Stepwise mutation of a nanobody against the ribosome maturation factor RimM

The target was the ribosome maturation factor RimM from a member of the Bacteroidota, a protein that assists assembly of the small ribosomal subunit; the sequence used may be a single domain of it. The binder was a nanobody of 113 residues. Every structure and every binding effect described here was computed, not measured in a laboratory.

Target sequence: MRKEECYQLGTIQKPHGLRGEVAVFLDVDDPSLYTELESVFVDQGGQLIPFFIEGVNVQAQKAIFKFEEVDSVEAAGSLTGRELYLPLAALPPLEGNAFYYHEIIGFRLVDVTSGEVGTISEVISGQQDLLVADRAGIEILVPLHDELIVRLDREKQELHMQLPEGLLDIYLEA
Starting nanobody sequence: DVQLVESGGGLVQPGGSLRLSCAASESIFKKDYFAWYRQGPGEQRELVAVIFSEDISHYADSVKGRFTISRDNAKNMVYLLMSNLRPEDTAVYYCNRFGMPPWGQGTQVTVSS

The predicted pose of the binder on its target:
């Protein structure tokens, strides 16, 4: 599993108890969604190694994990500081107009004034995020600002926005 | 409240040059992109240039190769360097947070022999 196909779930902070449990900080928006995990990837020297979970107990942003075959305080100690990862496909679904950036790649961008703009190919992260739409080989850069988002239609795979005035004119030759 | 103050306009002969300036408040500069628009007599406002970053800018075909938009993040300033000016460039020029109100008062550019 490649790191770019995953997101970070959290970091192992220290051993917990004497029988191989570890204390984990969960670096996610809603930790309660992870109470029934069956496995995670552990970053070991740049490689993501699958670990199977015997039990997990989540409390706020902290969790106690018991991994299969990690059965001593010494084994748990060897995991201290390692990062935990999950596949992007395992991200919890978002509702309404909230979305993950990877979710909208391939969606149609639709302007409320002019209609279909193009296909979303990329989101460039920065001080202000930029959405890149491909319209017949022309790359159109759009500020990805919450105030410009009208709605997300997951069923039709469309992101509806109110584009900045004059945007299409400056990118299109007509 | 967002404040954008345009300056640098004036009367210039065809072929001349001007540099327009736009002072943006600190409250918007870090998170926004900026554009210059213009509106000629009896015309609709049109986008002239946009700057997303110091390295990424785009221009209307009518000004491409003649105008340069730039930003100075340390000074919270946006500039429009206009060269080889033509009578059809006569307009009120507005600096604007790209796609967002409010509009400033603008600065008049008049290109006349």
């Amino acid at each position: 599993m490649r790191k770019e196909e995953c997101y970070q779930l959290g970091t192992i902070q220290k051993p917990h108890g004497l029988r191989g449990e570890v204390a984990v900080f969960l670096d996610v928006d809603d930790p309660s969604l992870y109470t029934e995990l069956e496995s995670v990837f552990v970053d070991q020297g740049g490689q993501l190694i699958p670990f199977f979970i015997e039990g997990v107990n989540v409390q706020a942003q902290k969790a106690i994990f018991k991994f299969e075959e990690v059965d001593s305080v010494e084994a748990a100690g060897s995991l201290t500081g390692r990062e935990l990862y999950l596949p992007l496909a395992a991200l919890p679904p978002l509702e309404g107009n909230a979305f993950y950036y990877h979710e909208i790649i391939g969606f149609r961008l639709v302007d409320v004034t002019s209609g279909e703009v193009g296909t979303i190919s990329e989101v460039i992260s920065g001080q202000q995020d930029l959405l890149v739409a491909d319209r017949a080989g022309i790359e159109i850069l759009v500020p990805l600002h919450d105030e410009l988002i009208v709605r997300l239609d997951r069923e039709k795979q469309e992101l509806h926005m109110q584009l900045p005035e004059g945007l299409l004119d400056i990118y299109l030759e007509a | 409240d967002v404040q954008l103050v345009e300056s640098g306009g004036g009367l210039v002969q065809p072929g001349g040059s001007l540099r327009l300036s736009c002072a943006a408040s600190e409250s918007i500069f870090k998170k926004d992109y900026f554009a210059w628009y213009r509106q000629g007599p009896g015309e609709q406002r049109e986008l002239v240039a946009v700057i997303f970053s110091e390295d990424i800018s785009h221009y209307a075909d009518s000004v491409k190769g003649r105008f340069t938009i730039s930003r100075d993040n340390a000074k919270n300033m946006v500039y429009l360097l206009m060269s080889n000016l033509r009578p059809e460039d006569t307009a009120v020029y507005y600096c604007n947070r790209f796609g967002m109100p409010p509009w400033g008062q603008g600065t008049q550019v008049t290109v006349s022999s």

Residues were numbered sequentially along each chain. The site on the target combined an apolar surface with acidic points. Leu130, Leu141 and Pro143 lay on strands, Leu167, Ile170 and Tyr171 on helices, and Gln128, Pro164 and Gly166 in loops. The acidic residues were Glu147, in a helix, and Glu165, in a loop.

In the starting model, the nanobody's Tyr33 (CDR1), Phe52 (CDR2) and Phe98 (CDR3) covered much of the apolar surface, and its framework Leu47 sat against the target's Gly166 and Ile170. Its Arg45 and Arg97 formed salt bridges with the target's Glu165 and Glu147 respectively. Each candidate below carried two mutations and was compared with the current lead, which at first was this starting design.

1. When Asp32Gln/Gly99Arg was introduced into the starting design, predicted binding to the target was greatly weakened, and the starting design remained the current lead. Asp32 (CDR1) had made only slight contact with the target's Gln128 and His145, and Gly99 (CDR3) with its Leu148, Pro164 and Glu165. The mutant could not be placed reliably, so its contacts explain nothing. Arginine is much larger than glycine and may have been hard to accommodate, but the two mutations were not separated.

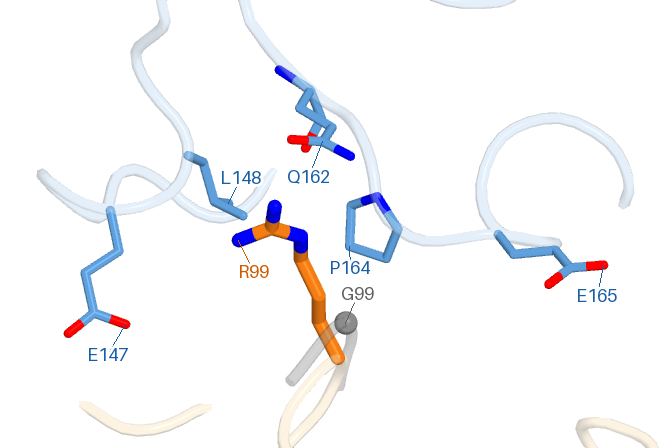
Close-up of Gly99Arg near the target's Glu147, Leu148, Gln162, Pro164 and Glu165, with the old side chain in gray, the new one in orange and the target's residues in blue. Throughout, dashed lines are the polar contacts of just the one model drawn; the text counts only contacts that most of the models share.

2. The Tyr33Val/Met100Leu candidate was predicted to gain affinity for the target, and it became the current lead. Val33 (CDR1) kept the contacts of Tyr33 with the target's Gln128 and Pro143 but gave up Leu130. In CDR3, Met100 had rested on the target's Glu147, whereas Leu100 lay against His145 and Leu148. The apolar match between Leu100 and Leu148 may have helped, although the share of each mutation is unknown.

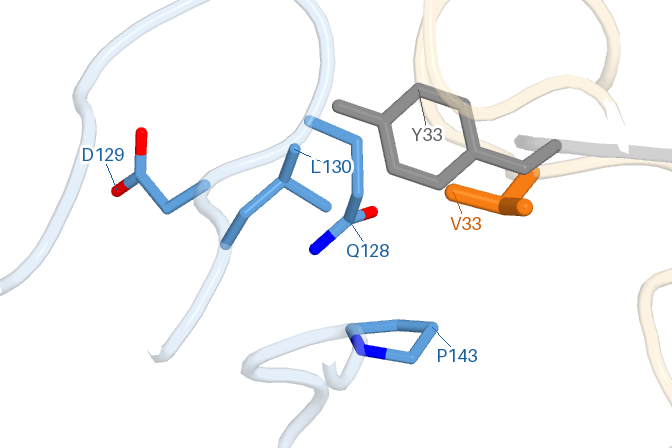
Close-up of Tyr33Val near the target's Gln128, Asp129, Leu130 and Pro143.

3. Phe29His/Leu100Gln was likely a setback by the prediction, and the current lead was retained. Position 29 (CDR1) had no steady contact with the target before or after the change. At position 100, glutamine exchanged leucine's contacts with the target's His145 and Leu148 for a hydrogen bond to Glu147. The polar side chain perhaps gained less from that bond than it lost in apolar contact.

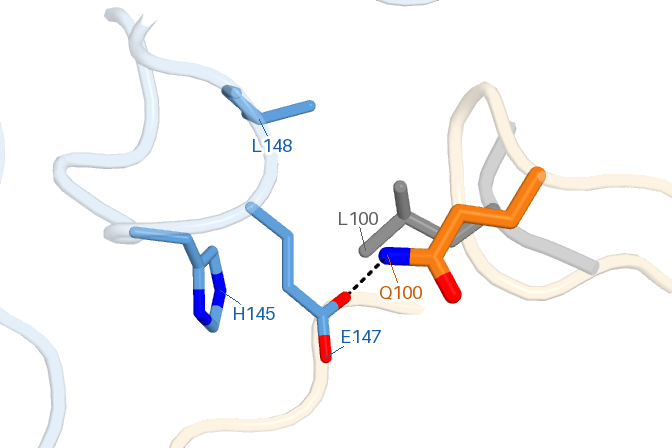
Close-up of Leu100Gln near the target's His145, Glu147 and Leu148.

4. The modelled complex suggested that Lys31Leu/Val50Ile, versus the current lead, loosened binding to the target, and the mutations were not carried forward. Leu31 (CDR1) lost the slight contact of Lys31 with the target's Gln127 and Gln128, while Ile50 (CDR2) moved from the edge of Ile170 onto Leu167. Elsewhere, the binder's Asp32 gained Gln128 as Val33 lost it, and Phe98 exchanged Pro164 for His145 and Leu148. Arg45 also lost its salt bridge with the target's Glu165, and this loss of charge pairing may have outweighed the added apolar contact.

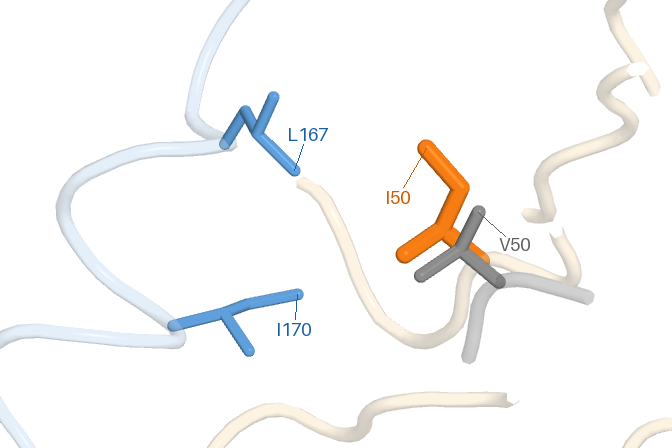
Close-up of Val50Ile near the target's Leu167 and Ile170.

5. As a result of Lys30Tyr/Phe98Tyr, predicted affinity decreased sharply, and the current lead stayed in place. Lys30 (CDR1) had only grazed the target's Gln127, but Phe98 had lain against Pro143, Pro164 and Leu167. No trustworthy placement of the mutant was obtained. Tyrosine adds a polar hydroxyl to phenylalanine's ring, which may have suited these apolar neighbours poorly; the effect of Lys30Tyr could not be separated.

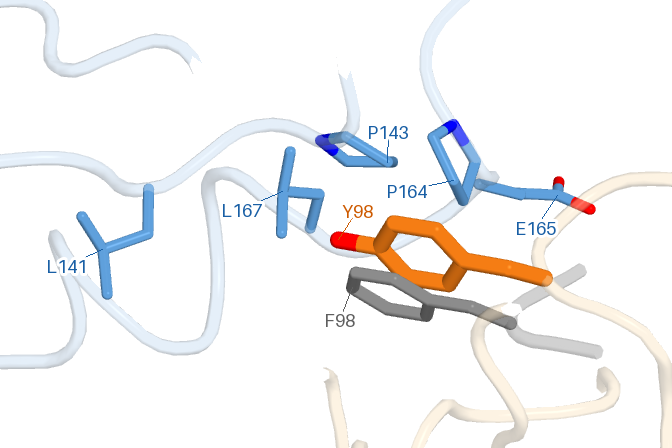
Close-up of Phe98Tyr near the target's Leu141, Pro143, Pro164, Glu165 and Leu167.

6. When Lys31Gly/Phe98Leu was introduced into the current lead, predicted binding to the target improved, and the candidate became the new lead. Gly31 kept the slight contact with the target's Gln127 and Gln128. Leu98 held Pro143 and Pro164 but released Leu167, which the binder's Leu47 then contacted. His58 (CDR2) also gained a hydrogen bond to the backbone of the target's Ile170. The smaller leucine possibly left room for this rearrangement, though Lys31Gly may have contributed.

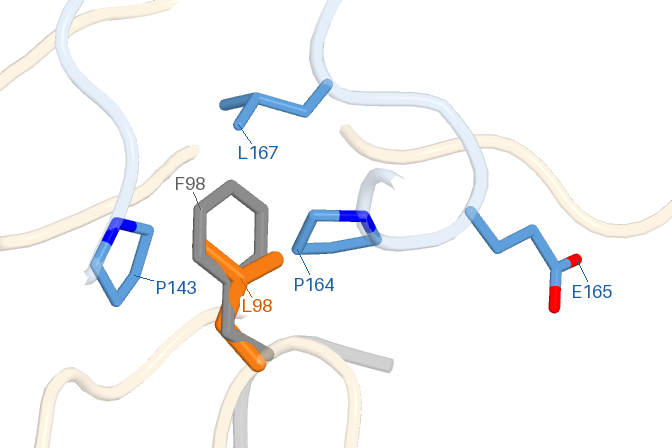
Close-up of Phe98Leu near the target's Pro143, Pro164, Glu165 and Leu167.

7. The Val33Pro/Phe52Tyr candidate was predicted to gain affinity for the target, and it replaced the current lead. Pro33 preserved valine's contacts with the target's Gln128 and Pro143. Tyr52 (CDR2) kept those of Phe52 with Leu130 and Leu141, added Pro143, and formed hydrogen bonds to the backbone of Leu141 and to Tyr171. The binder's Ile56 lost contact with Leu141. Tyrosine's combination of an aromatic ring and a polar hydroxyl offers a plausible reason for the gain, but proline was not tested alone.

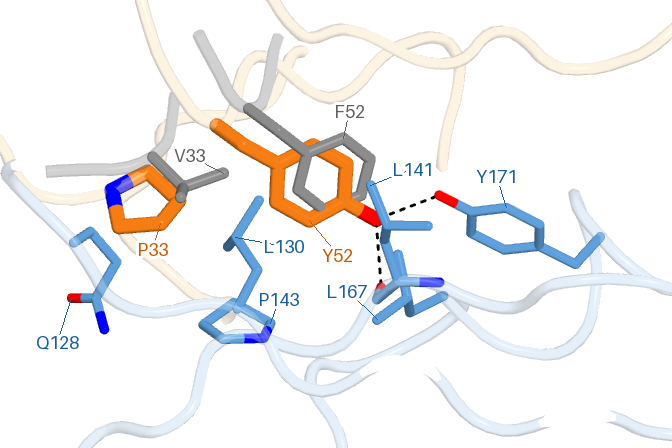
Close-up of Phe52Tyr and Val33Pro near the target's Gln128, Leu130, Leu141, Pro143, Leu167 and Tyr171.

8. Gly31Asn/Leu98Tyr was likely a severe setback in the computed ranking, and the current lead was kept. Asn31 made fuller contact with the target's Gln127 than Gly31 had. Leu98 had touched Pro143 and His145; Tyr98 kept Pro143 and exchanged His145 for Pro164 and Leu167. These contacts, no fewer than before, do not explain so large a loss.

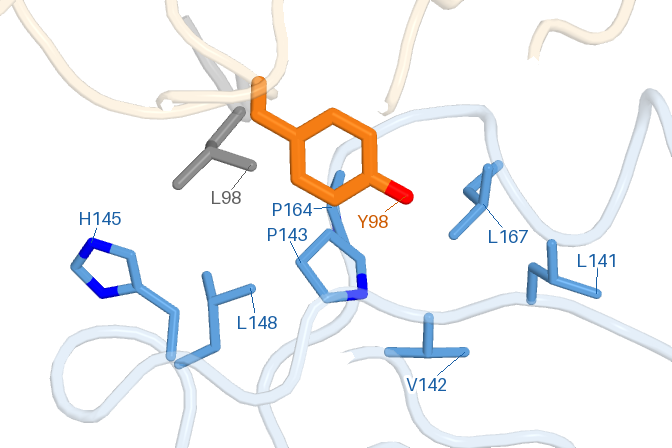
Close-up of Leu98Tyr near the target's Leu141, Val142, Pro143, His145, Leu148, Pro164 and Leu167.

9. The modelled complex suggested that Tyr52Val/Ile56Met, versus the current lead, greatly loosened binding to the target, and neither mutation was kept. Tyr52 had contacted the target's Leu130, Leu141 and Pro143 and held two hydrogen bonds, while Ile56 (CDR2) had rested on Leu130. The mutant had no dependable placement. Valine is smaller than tyrosine and has no polar group for those hydrogen bonds, which may account for part of the loss.

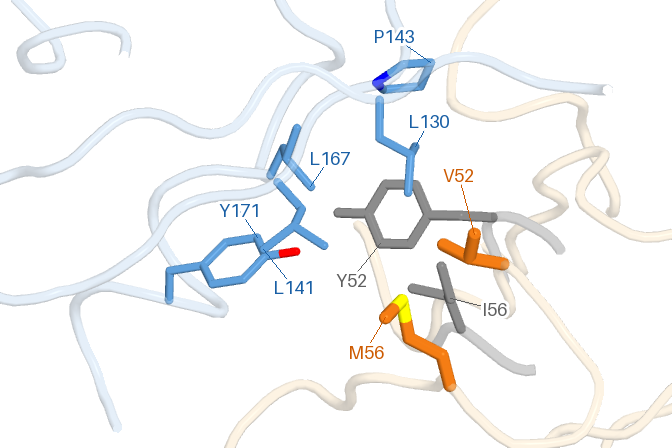
Close-up of Tyr52Val and Ile56Met near the target's Leu130, Leu141, Pro143, Leu167 and Tyr171.

10. As a result of Phe34Met/His58Lys, predicted affinity held about level, and the current lead was retained. Position 34 (CDR1) had no steady contact with the target in either form. Lys58 stayed against the target's Ile170 and Tyr171 but lost histidine's hydrogen bond to the Ile170 backbone, and the binder's Leu100 lost contact with Glu147. The retained packing may have offset these losses.

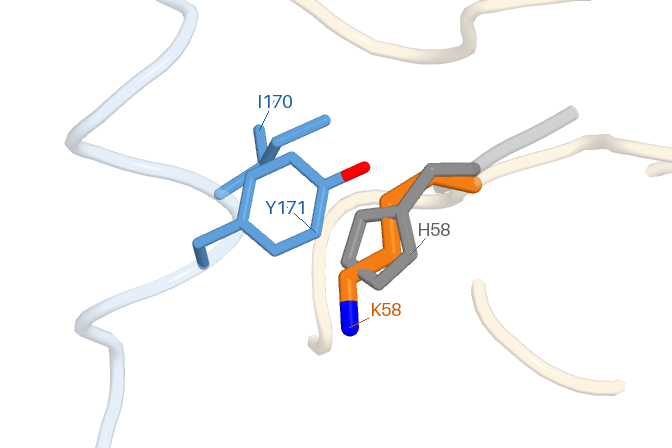
Close-up of His58Lys near the target's Ile170 and Tyr171, from the candidate that also carried Phe34Met.

11. When Pro33Val/His58Lys was introduced into the current lead, predicted binding to the target was left essentially unchanged, and the lead stood. Val33 made the same contacts as Pro33, with the target's Gln128 and Pro143. Lys58 again kept Ile170 and Tyr171 without the hydrogen bond, and Leu100 again lost Glu147. Valine and proline, both compact and apolar, were perhaps interchangeable here.

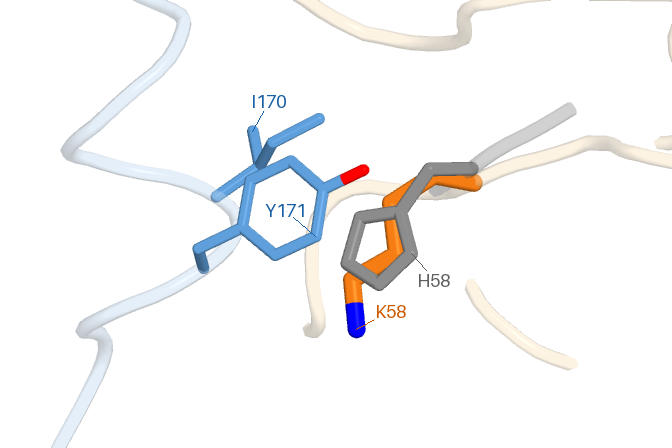
Close-up of His58Lys near the target's Ile170 and Tyr171, from the candidate that also carried Pro33Val.

12. The His58Lys/Leu98Phe candidate was predicted to lose affinity for the target, and it was not carried forward. Lys58 behaved as in the two preceding candidates. Phe98 kept Pro143 and exchanged His145 for the target's Pro164 and Leu167. Because His58Lys had twice accompanied a level result, the bulkier phenylalanine was the likelier source of the loss, although its contacts alone do not show why.

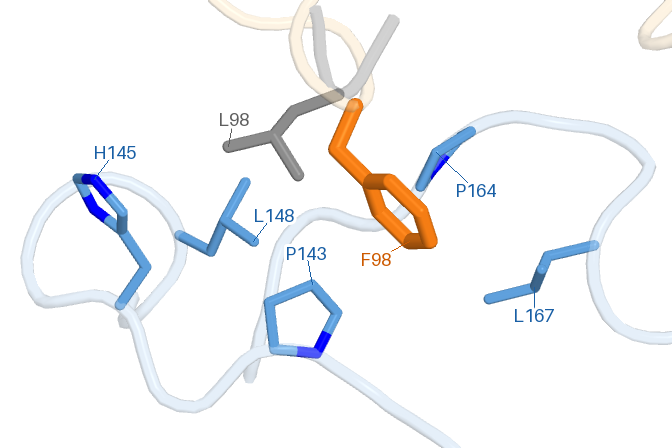
Close-up of Leu98Phe near the target's Pro143, His145, Leu148, Pro164 and Leu167.

13. Lys30Ser/His58Lys was likely a wash by the prediction, and the current lead was unchanged. Neither Lys30 nor Ser30 made steady contact with the target. Lys58 once more kept its packing on the target's Ile170 and Tyr171 and lost the hydrogen bond to the Ile170 backbone. That bond was perhaps worth little overall.

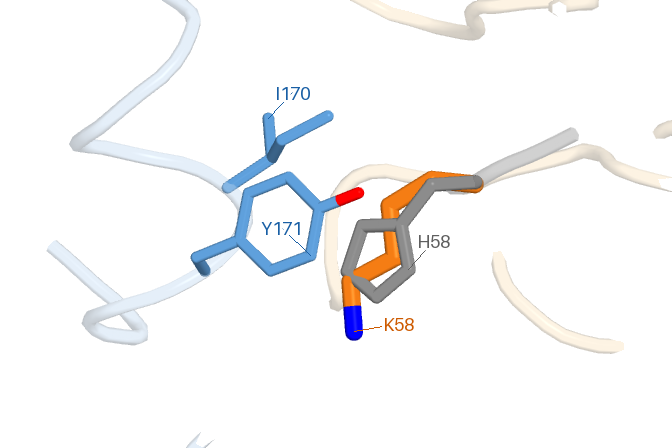
Close-up of His58Lys near the target's Ile170 and Tyr171, from the candidate that also carried Lys30Ser.

14. The modelled complex suggested that Gly31Tyr/Tyr52Arg, versus the current lead, greatly loosened binding to the target, and the lead was retained. Gly31 had only skimmed the target's Gln127 and Gln128, whereas Tyr52 had been central to the apolar contact. The mutant could not be positioned with confidence. A charged arginine probably suited Leu130, Leu141 and Pro143 poorly, but the large Tyr31 may also have done harm.

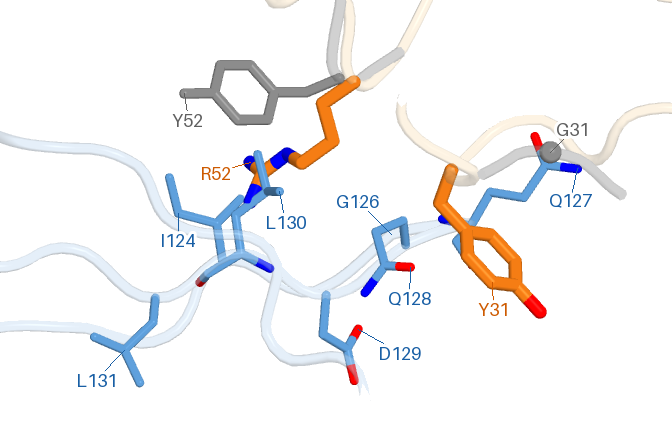
Close-up of Tyr52Arg and Gly31Tyr, laid onto the earlier design's pose, near the target's Ile124, Gly126, Gln127, Gln128, Asp129, Leu130 and Leu131.

15. As a result of Tyr52Phe/Leu98Phe, predicted affinity decreased sharply, and the current lead was kept. Phe52 retained the target's Leu130 and Leu141 but lost Pro143 and both hydrogen bonds. Phe98 took up Pro164 and Leu167 in place of His145, and the binder's Leu47 lost Leu167. Phenylalanine lacks tyrosine's hydroxyl, which may explain part of the fall; Leu98Phe probably added to it.

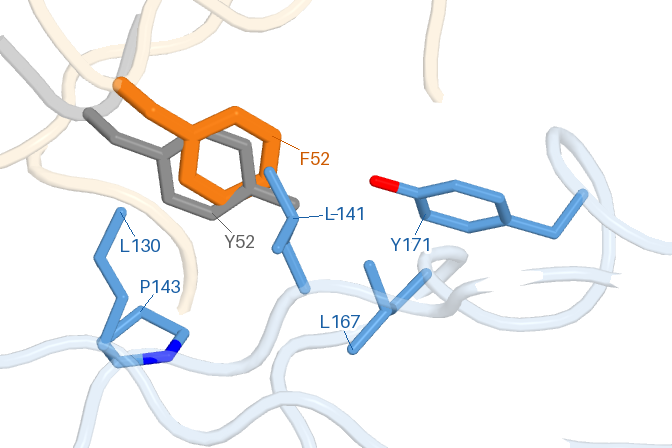
Close-up of Tyr52Phe near the target's Leu130, Leu141, Pro143, Leu167 and Tyr171.

16. When Tyr52Met/Leu98Met was introduced into the current lead, predicted binding to the target was greatly weakened, and the lead was not replaced. Met52 kept Leu130 and Pro143 and reached Leu167, but lost Leu141 and both hydrogen bonds. Met98 kept Pro143 and His145 and added Leu148. The binder's Ile56 gained Leu141, while His58 exchanged its contacts with Ile170 for a hydrogen bond to Tyr171. Methionine is neither aromatic nor able to replace the hydroxyl, a likely part of the loss.

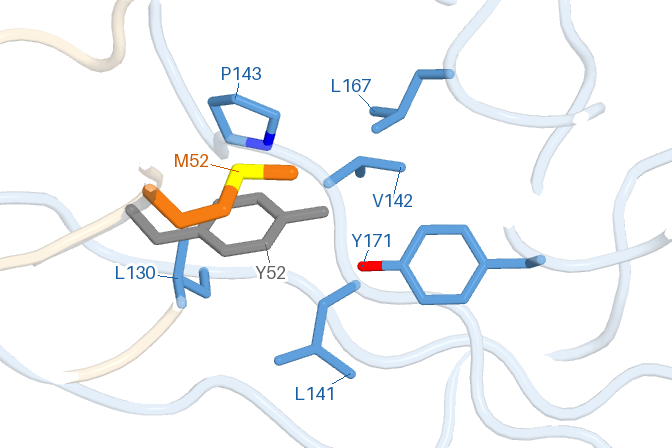
Close-up of Tyr52Met near the target's Leu130, Leu141, Val142, Pro143, Leu167 and Tyr171.

The best design was therefore the candidate from the seventh paragraph, which differed from the start by Lys31Gly, Tyr33Pro, Phe52Tyr, Phe98Leu and Met100Leu. It was predicted to bind far better than the starting design, with moderate confidence in its modelled interface.

Final nanobody sequence: DVQLVESGGGLVQPGGSLRLSCAASESIFKGDPFAWYRQGPGEQRELVAVIYSEDISHYADSVKGRFTISRDNAKNMVYLLMSNLRPEDTAVYYCNRLGLPPWGQGTQVTVSS

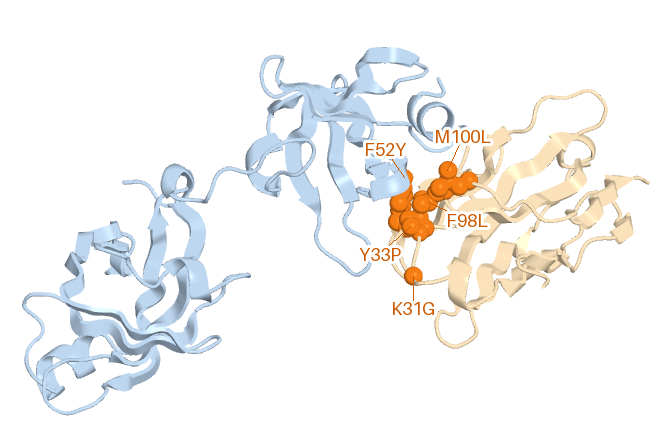
The whole final complex, with the target in pale blue, the binder in pale orange and the side chains that differ from the start as orange spheres.

For this target, the predictions favored a compact, mostly apolar binder surface with a few well-placed polar groups. Position 52 was the most demanding. Tyrosine there met the target's Leu130, Leu141 and Pro143 and supplied two hydrogen bonds, and every candidate replacing it with valine, arginine, phenylalanine or methionine fell sharply, though always alongside a second mutation.

Position 98 favored leucine against Pro143 and His145; candidates with phenylalanine, tyrosine or methionine in its place ranked lower, again never alone. Position 33 suited a small apolar residue, either valine or proline, and position 100 favored leucine over glutamine, with the same reservation. Position 58 accepted histidine or lysine against Ile170 and Tyr171.

Arg45 and Arg97 paired with the target's acidic Glu165 and Glu147, and Leu47 covered Gly166, Leu167 and Ile170. These three were never mutated, so keeping them is a sensible inference, not a tested rule. The binder's Asp61 lay near the target's Glu173, a like charge that might be worth relieving, although its backbone also formed a hydrogen bond there. The predictions advised against charge at position 52 and added bulk at position 98, and gave reason for caution with large residues at positions 31 and 99.